# Fitting a minibinder to a DUF1772 protein

The starting design is a 72-residue minibinder that lays two helices across a largely hydrophobic, helical face of its target, a DUF1772 domain-containing protein from Hypocreales.

Target: MQLSGPSLVAVATGVVGSAWLSGAIMSFSIGGAPAAAAVQHSSAKIWAELYQRGAASMPKFAIGTALAYFVAAYDAYGDGRAWGRYLGAAGLTLSIVPFTLTVMKYTNGLLHEEAKKDASEKDDTSVARVNKLLDHWVTLNFIRGSLPLAGTVLGAFTFLREAL

Starting binder: DDELVRRSFDRLERALDRVLEAAGDMDGDIDRFFEAVARLAEVTAAVALGAKVHPDDPEAAEEIVDRAEELV

In silico complex, binder last:
């Protein structure tokens, strides 16, 4: 079965988008948070800046990627193809938001509290506590980034079965 | 089968509309935007699961989608 031009574009956009999103999220674990930890007296404040920038952008990319997967699902339905799998890819991509609001809620909350501390509240104990929180955050964020990657695998695998 | 698909896409469209409405006021209420996106994610996952688990029983798949949306 030959896919239509719009269906090919939708699948390609979704797969590329969710793969890019996974890498963008994981880069905060590979570079962003470790770099914040290296600036020991400002680690939590730097993390809070990273959080705000990610929160302003990553859900928007997830929505755009999900829209592409929705179009792919709609076209698959019209052709009698596996439309539910493209919705699964969309759901995995979007799941970064509920993951953040539930699984990461406690760790994010503690890091935000540390970011509010002024100079009089910062000492060696505070630095050690923030570093421990950032190590945990790095792990959780890596898991969060794997969600759109799983969406990429599902979307690409579904597409390859239809094309081959 | 067609009824399940129509209800599924209708639910996705409604959840997406809520995201778009919240995005228009994102500077004033970013928490509402995040909540709308989370709800869209949950509806999308529920629809996908309903489609997988009950390909031959659209009423059962529809019930899963309905219950998931109610919990969000």
């Amino acid at each position: 079965m030959q896919l239509s031009g719009p269906s090919l574009v939708a699948v390609a956009t979704g797969v590329v988008g969710s793969a890019w999103l996974s890498g963008a999220i994981m880069s905060f674990s590979i570079g962003g948070a470790p770099a914040a930890a290296a600036v020991q007296h400002s680690s939590a404040k730097i993390w809070a800046e990273l959080y705000q920038r990610g929160a302003a952008s990553m859900p928007k990319f997830a929505i755009g990627t999900a829209l592409a997967y929705f179009v792919a699902a709609y076209d698959a339905y019209g052709d009698g193809r596996a439309w539910g799998r493209y919705l699964g890819a969309a759901g995995l991509t979007l799941s970064i938001v509920p993951f953040t609001l539930t699984v990461m809620k406690y760790t994010n909350g503690l890091l935000h509290e540390e970011a509010k501390k002024d100079a009089s509240e910062k000492d060696d104990t505070s630095v050690a506590r923030v570093n421990k929180l950032l190590d945990h955050w790095v792990t959780l964020n890596f898991i969060r980034g794997s969600l759109p990657l799983a969406g990429t695998v599902l979307g690409a695998f579904t597409f390859l079965r239809e094309a081959l | 089968d067609d009824e399940l698909v129509r209800r599924s896409f209708d639910r996705l469209e409604r959840a997406l509309d809520r995201v778009l409405e919240a995005a228009g006021d994102m500077d004033g209420d970013i928490d509402r935007f995040f909540e709308a996106v989370a709800r869209l994610a949950e509806v999308t996952a529920a629809v996908a699961l309903g489609a997988k688990v009950h390909p031959d029983d659209p009423e059962a798949a529809e019930e899963i989608v309905d219950r998931a949306e109610e919990l969000v």

The binder's first helix runs from the target's Tyr77 and Trp83 toward Lys60. Its second returns from the target's Pro59, past Leu94 and Leu87, to Trp83. All structures and binding outcomes here are computed, not measured.

## Round 1: lysine 52 to arginine

The binder's Lys52, on the second helix, has no lasting contact with the target. Does arginine here affect binding?

It doesn't appear to, in the prediction. Arginine keeps the positive charge and likewise finds no steady partner.

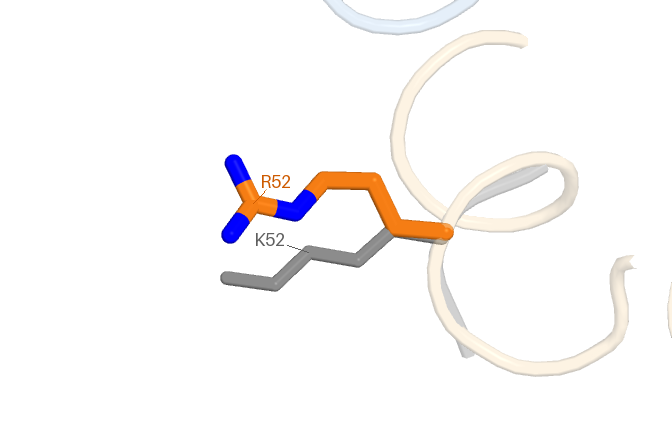
Lysine 52 to arginine, with no target residue near enough to draw; close-ups show old side chains in gray, new ones in orange and target residues in blue. These views use one predicted model apiece and draw its polar contacts as dashes; the text goes by what most predictions agree on, which may be fewer bonds.

## Round 2: alanine 41 to phenylalanine

The binder's Ala41 rests against the target's Leu94 and Pro98. How would you characterise binding with phenylalanine there?

Predicted binding is essentially unchanged. The ring adds the target's Gly91 and Ser95, and binder Val47 reaches Trp83, but binder Ala38 loses Pro98. Gains and losses may cancel.

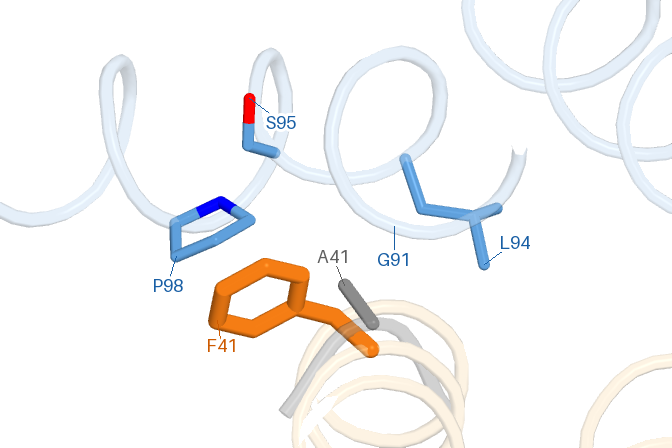
Alanine 41 to phenylalanine, with target Gly91, Leu94, Ser95 and Pro98.

## Round 3: leucine 40 to glutamine

The binder's Leu40 lies against the target's Phe70 and Leu94. Does glutamine hurt binding?

Yes, badly, in the model, which cannot place the binder reliably. A polar amide between these oily side chains probably gives up water without finding replacement hydrogen bonds.

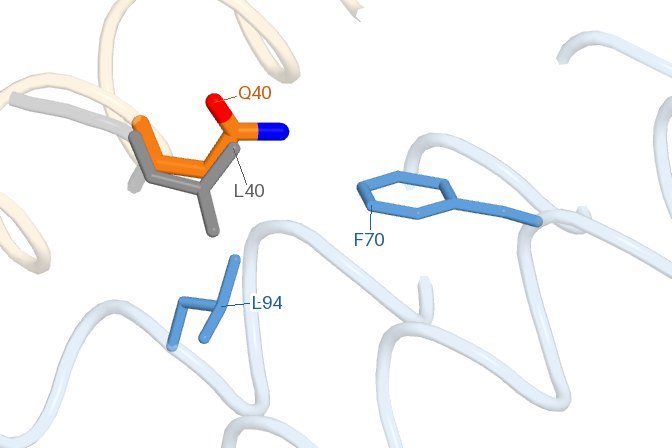
Leucine 40 to glutamine, with target Phe70 and Leu94.

## Round 4: valine 47 to leucine

The binder's Val47 contacts the target's Leu87. Does binding rise with leucine?

Yes, predicted binding rises sharply, and this becomes the running best. Yet Leu47 only grazes Leu87, while binder Ser8 gains the target's Trp83 and binder Leu12 loses Leu87. These contacts hardly explain the gain; leucine, which favors helices more than valine does, may seat the binder better.

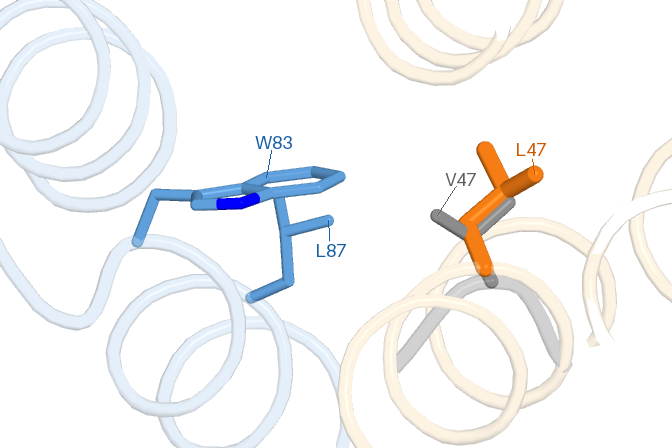
Valine 47 to leucine, with target Trp83 and Leu87.

## Round 5: alanine 38 to lysine

With Leu47 carried forward, the binder's Ala38 sits against the target's Pro98. Does lysine reduce affinity?

Yes, predicted affinity drops steeply, and no dependable arrangement emerges. A long, charged side chain probably fits poorly against this close, nonpolar surface.

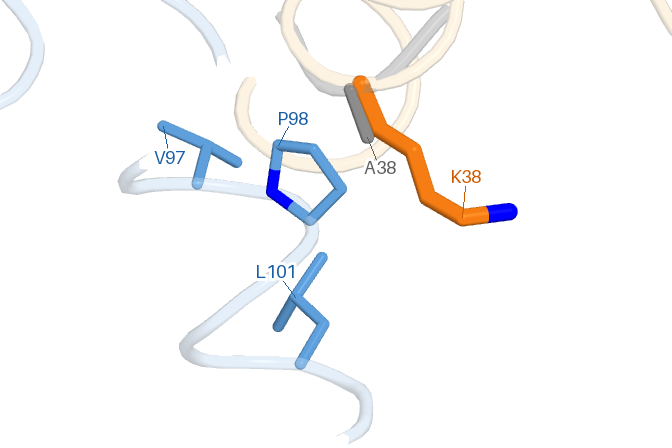
Alanine 38 to lysine, with target Val97, Pro98 and Leu101.

## Round 6: phenylalanine 9 to alanine

The binder's Phe9 meets the target's Ala73, Tyr74 and Trp83. Can you tell whether alanine affects binding?

It seems to: predicted binding weakens greatly, and the binder's placement becomes uncertain. A methyl group presumably cannot fill the space the ring occupies among these aromatics.

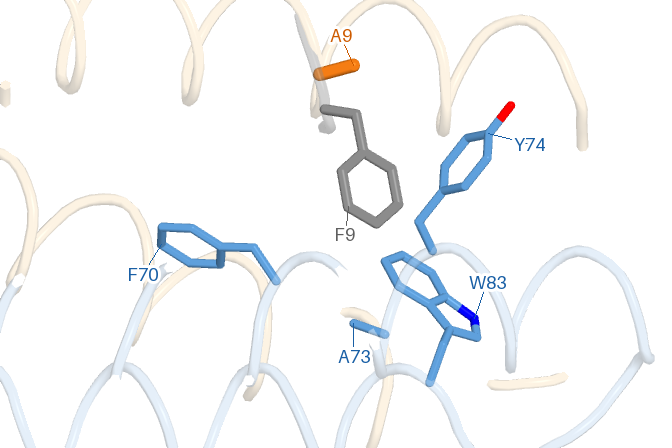
Phenylalanine 9 to alanine, with target Phe70, Ala73, Tyr74 and Trp83.

## Round 7: leucine 16 to isoleucine

The binder's Leu16 touches the target's Leu67. What is the outcome with isoleucine?

Modelled binding is severely impaired. Ile16 keeps Leu67 and even adds the target's Phe70, so the contacts don't explain it. Isoleucine branches right beside the backbone, which may disturb the helix or its fit.

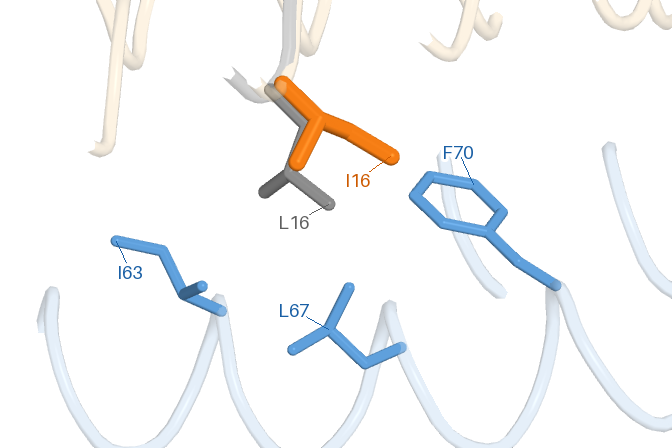
Leucine 16 to isoleucine, with target Ile63, Leu67 and Phe70.

## Round 8: serine 8 to aspartate

The binder's Ser8 leans on the target's Trp83. Does aspartate hurt binding?

Yes, the predicted damage is large, leaving no trustworthy complex. A negative charge is probably costly to shelter against tryptophan's electron-rich ring.

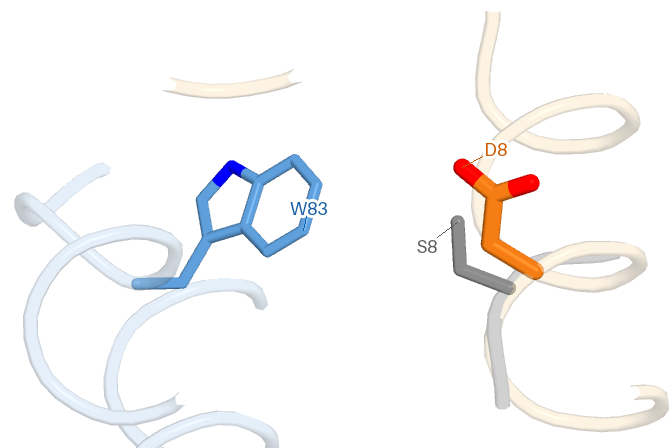
Serine 8 to aspartate, with target Trp83.

## Round 9: phenylalanine 34 to isoleucine

The binder's Phe34 covers the target's Ala55, Pro59 and Leu101. Does isoleucine raise binding?

No, predicted binding stays flat. Ile34 keeps Pro59 and Leu101 but loses Ala55, and binder Ala38 leaves Pro98. A sizeable hydrophobic group seems sufficient here.

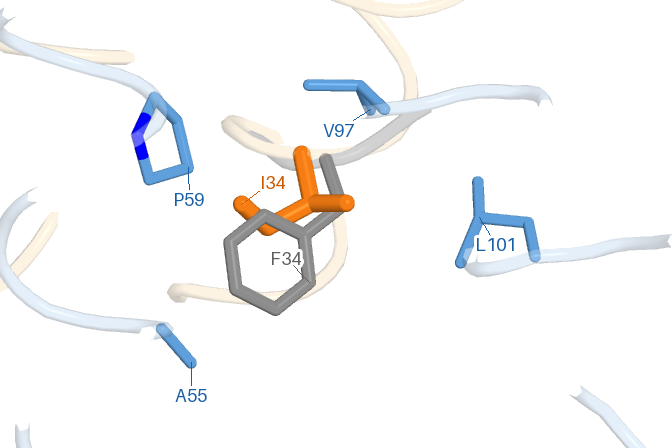
Phenylalanine 34 to isoleucine, with target Ala55, Pro59, Val97 and Leu101.

## Round 10: valine 5 to glycine

The binder's Val5 contacts the target's Tyr77 and Trp83. Does glycine reduce affinity?

No, predicted affinity increases, making this the running best. Gly5 only brushes those rings, but binder Phe9 now reaches Tyr77. The binder's Asp2 trades its hydrogen bond to Tyr77 for one through its backbone, and the backbone of binder Arg6 forms another. Removing valine's branched shape may let Tyr77 settle against the helix.

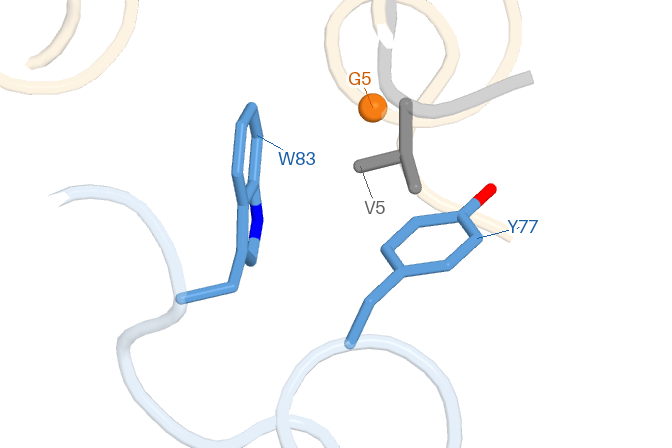
Valine 5 to glycine, with target Tyr77 and Trp83.

## Round 11: phenylalanine 9 to alanine

With Gly5 and Leu47 carried forward, the binder's Phe9 touches the target's Ala73, Tyr74, Tyr77 and Trp83. Does alanine affect binding in this setting?

It seems to: predicted binding is again far weaker, with no reliable placement. The new backbone hydrogen bonds apparently cannot substitute for the ring.

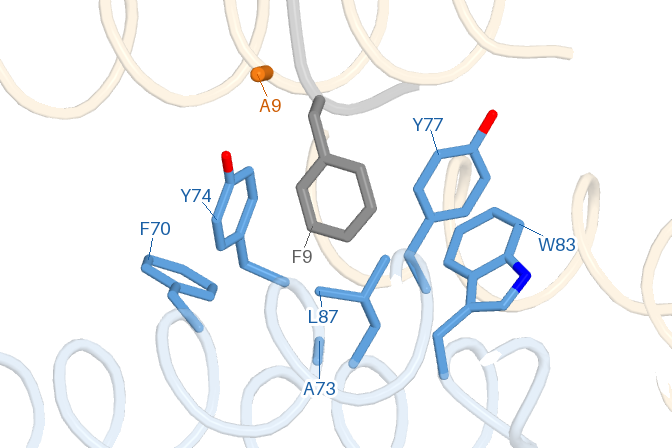
Phenylalanine 9 to alanine, with target Phe70, Ala73, Tyr74, Tyr77, Trp83 and Leu87.

## Round 12: leucine 4 to histidine

The binder's Leu4 rests on the target's Trp83. How does binding fare with histidine?

It is heavily impaired in the prediction. His4 still touches Trp83, and binder Leu47 gains contact with Leu87, so the contacts offer no explanation. Perhaps the more polar histidine covers tryptophan less favorably.

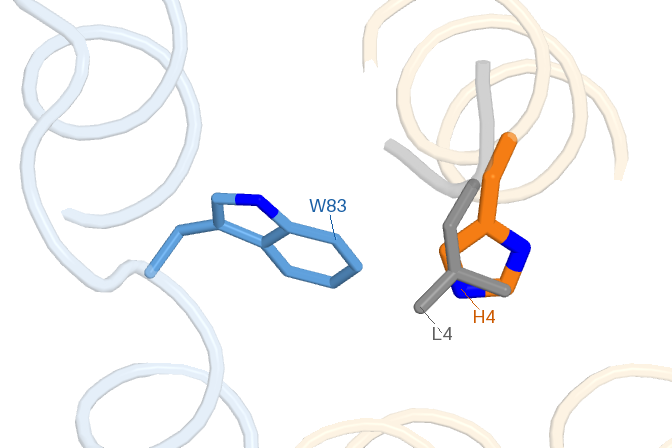
Leucine 4 to histidine, with target Trp83.

## Round 13: arginine 6 to leucine

The binder's Arg6 hydrogen-bonds through its backbone to the target's Tyr77. Does leucine hurt binding?

No, modelled binding is essentially unchanged. Leu6 lies against Tyr77 instead, and that nonpolar contact may offset the lost bond.

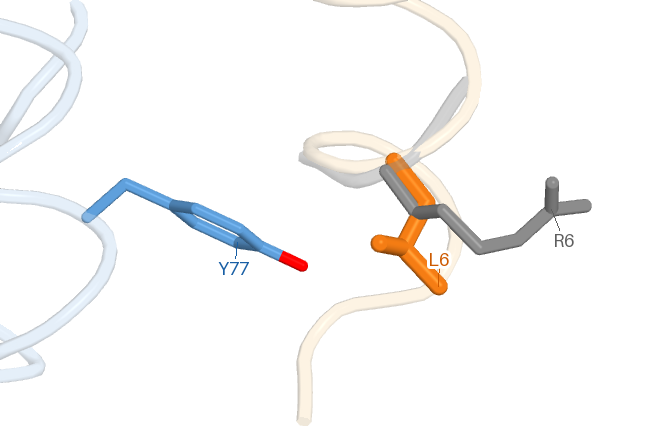
Arginine 6 to leucine, with target Tyr77.

## Round 14: glycine 5 to phenylalanine

The binder's Gly5 skims the target's Tyr77 and Trp83. Does binding rise with phenylalanine?

No, the prediction stays level. Phe5 engages the target's Tyr74, Tyr77 and Trp83. Both backbone hydrogen bonds to Tyr77 vanish, binder Asp2 regains its earlier bond, and binder Phe9 swaps Tyr77 for Leu87. Smallness, then, is not essential: aromatic contact may repay what the glycine arrangement offers.

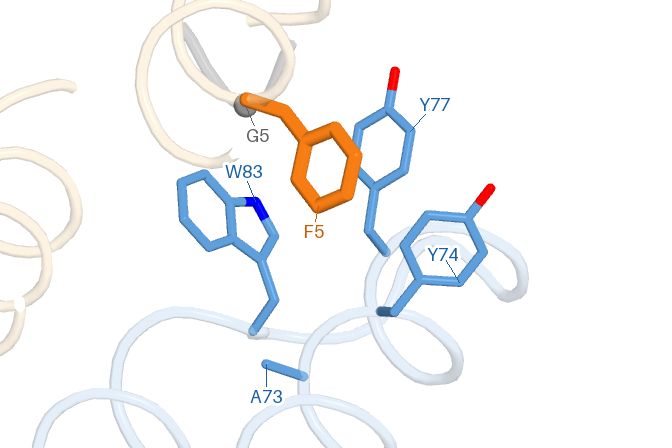
Glycine 5 to phenylalanine, with target Ala73, Tyr74, Tyr77 and Trp83.

## Round 15: leucine 16 to methionine

The binder's Leu16 still meets the target's Leu67. Does methionine reduce affinity?

No, computed affinity seems steady. Met16 spans the target's Ile63, Leu67 and Phe70. Like leucine, and unlike isoleucine, it has no branch beside the backbone, suggesting that shape matters more here than added contact.

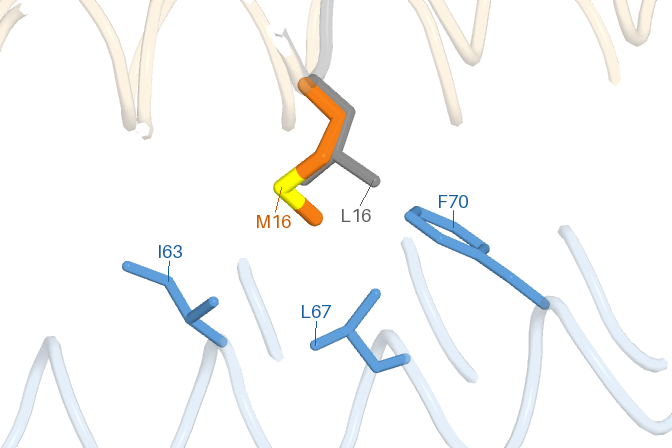
Leucine 16 to methionine, with target Ile63, Leu67 and Phe70.

## Round 16: phenylalanine 34 to isoleucine

The binder's Phe34 still covers the target's Ala55, Pro59 and Leu101. Does isoleucine affect binding now that Gly5 is present?

It doesn't appear to, in the model. Ile34 again keeps Pro59 and Leu101, though binder Phe33 loses the target's Ile63. The remaining hydrophobic cover seems adequate.

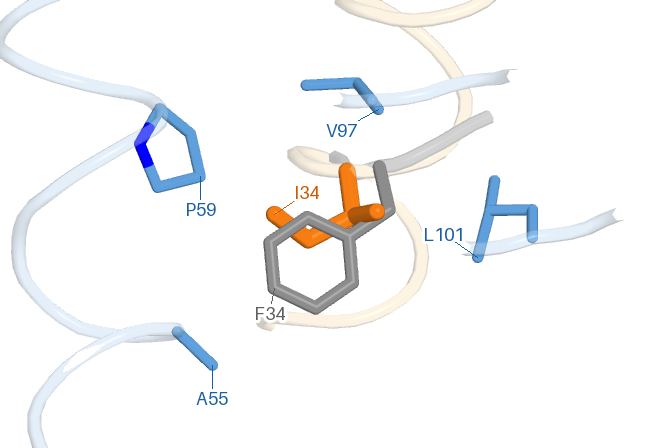
Phenylalanine 34 to isoleucine, with target Ala55, Pro59, Val97 and Leu101.

## Round 17: phenylalanine 34 to serine

Take the same binder ring, against the target's Ala55, Pro59 and Leu101. How would you describe binding with serine in its place?

Predicted binding is impaired. Ser34 makes only glancing contact with the target's Val97 and Leu101, and is probably too small and polar to cover this patch.

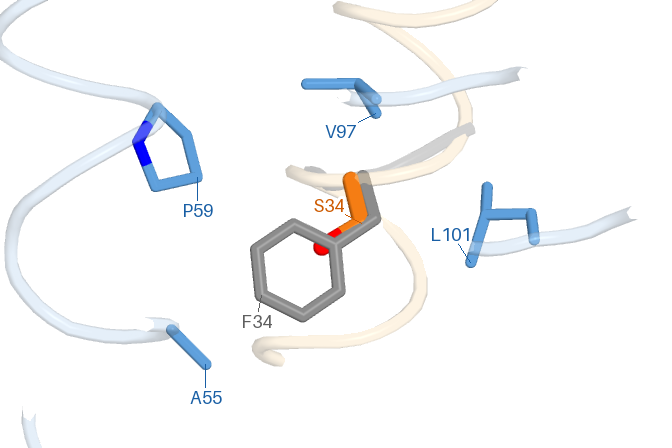
Phenylalanine 34 to serine, with target Ala55, Pro59, Val97 and Leu101.

## Round 18: phenylalanine 34 to tyrosine

Start from the binder's Phe34 and those same target partners, Ala55, Pro59 and Leu101. Does tyrosine hurt binding?

No, predicted binding is about the same. Tyr34 keeps Ala55 and Pro59 and hydrogen-bonds to Ala55's backbone, but loses Leu101, apparently an even trade.

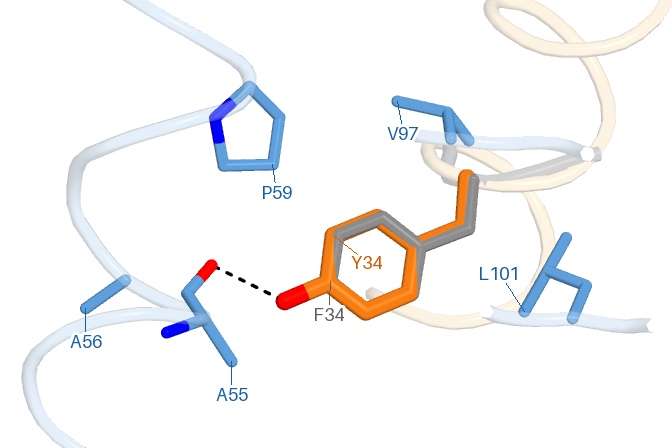
Phenylalanine 34 to tyrosine, with target Ala55, Ala56, Pro59, Val97 and Leu101.

## The best design

The best design overall comes from round 10 and carries two mutations, valine 47 to leucine and valine 5 to glycine. It is predicted to bind far better than the start, with a confidently modelled interface.

Final binder: DDELGRRSFDRLERALDRVLEAAGDMDGDIDRFFEAVARLAEVTAALALGAKVHPDDPEAAEEIVDRAEELV

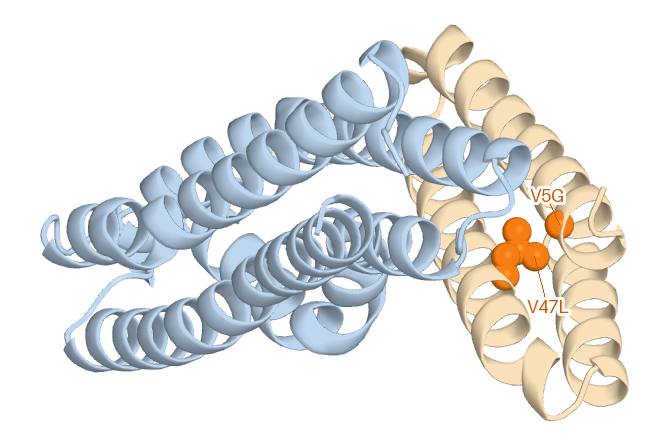
The whole final complex, with the target in pale blue, the binder in pale orange and the mutated side chains as orange spheres.

## What does this target want?

The predictions favor hydrophobic cover along both binder helices. The binder's Phe9 belongs among the target's Ala73, Tyr74, Tyr77 and Trp83, and Leu40 against the target's Phe70 and Leu94. Beside the target's Trp83, they favor binder Leu4 and the small, neutral Ser8.

Shape matters too. In the binder, they favor leucine over valine at 47, leucine or methionine at 16, and glycine or phenylalanine at 5. Position 34 needs bulk near the target's Pro59, from phenylalanine, isoleucine or tyrosine. Positions 6, 41 and 52 tolerate the mutations tried, without predicted gain.

The predictions argue against charge at binder positions 8 and 38, polar replacements at 4 and 40, small side chains at 9 and 34, and isoleucine at 16. Added contacts alone do not ensure better predicted binding.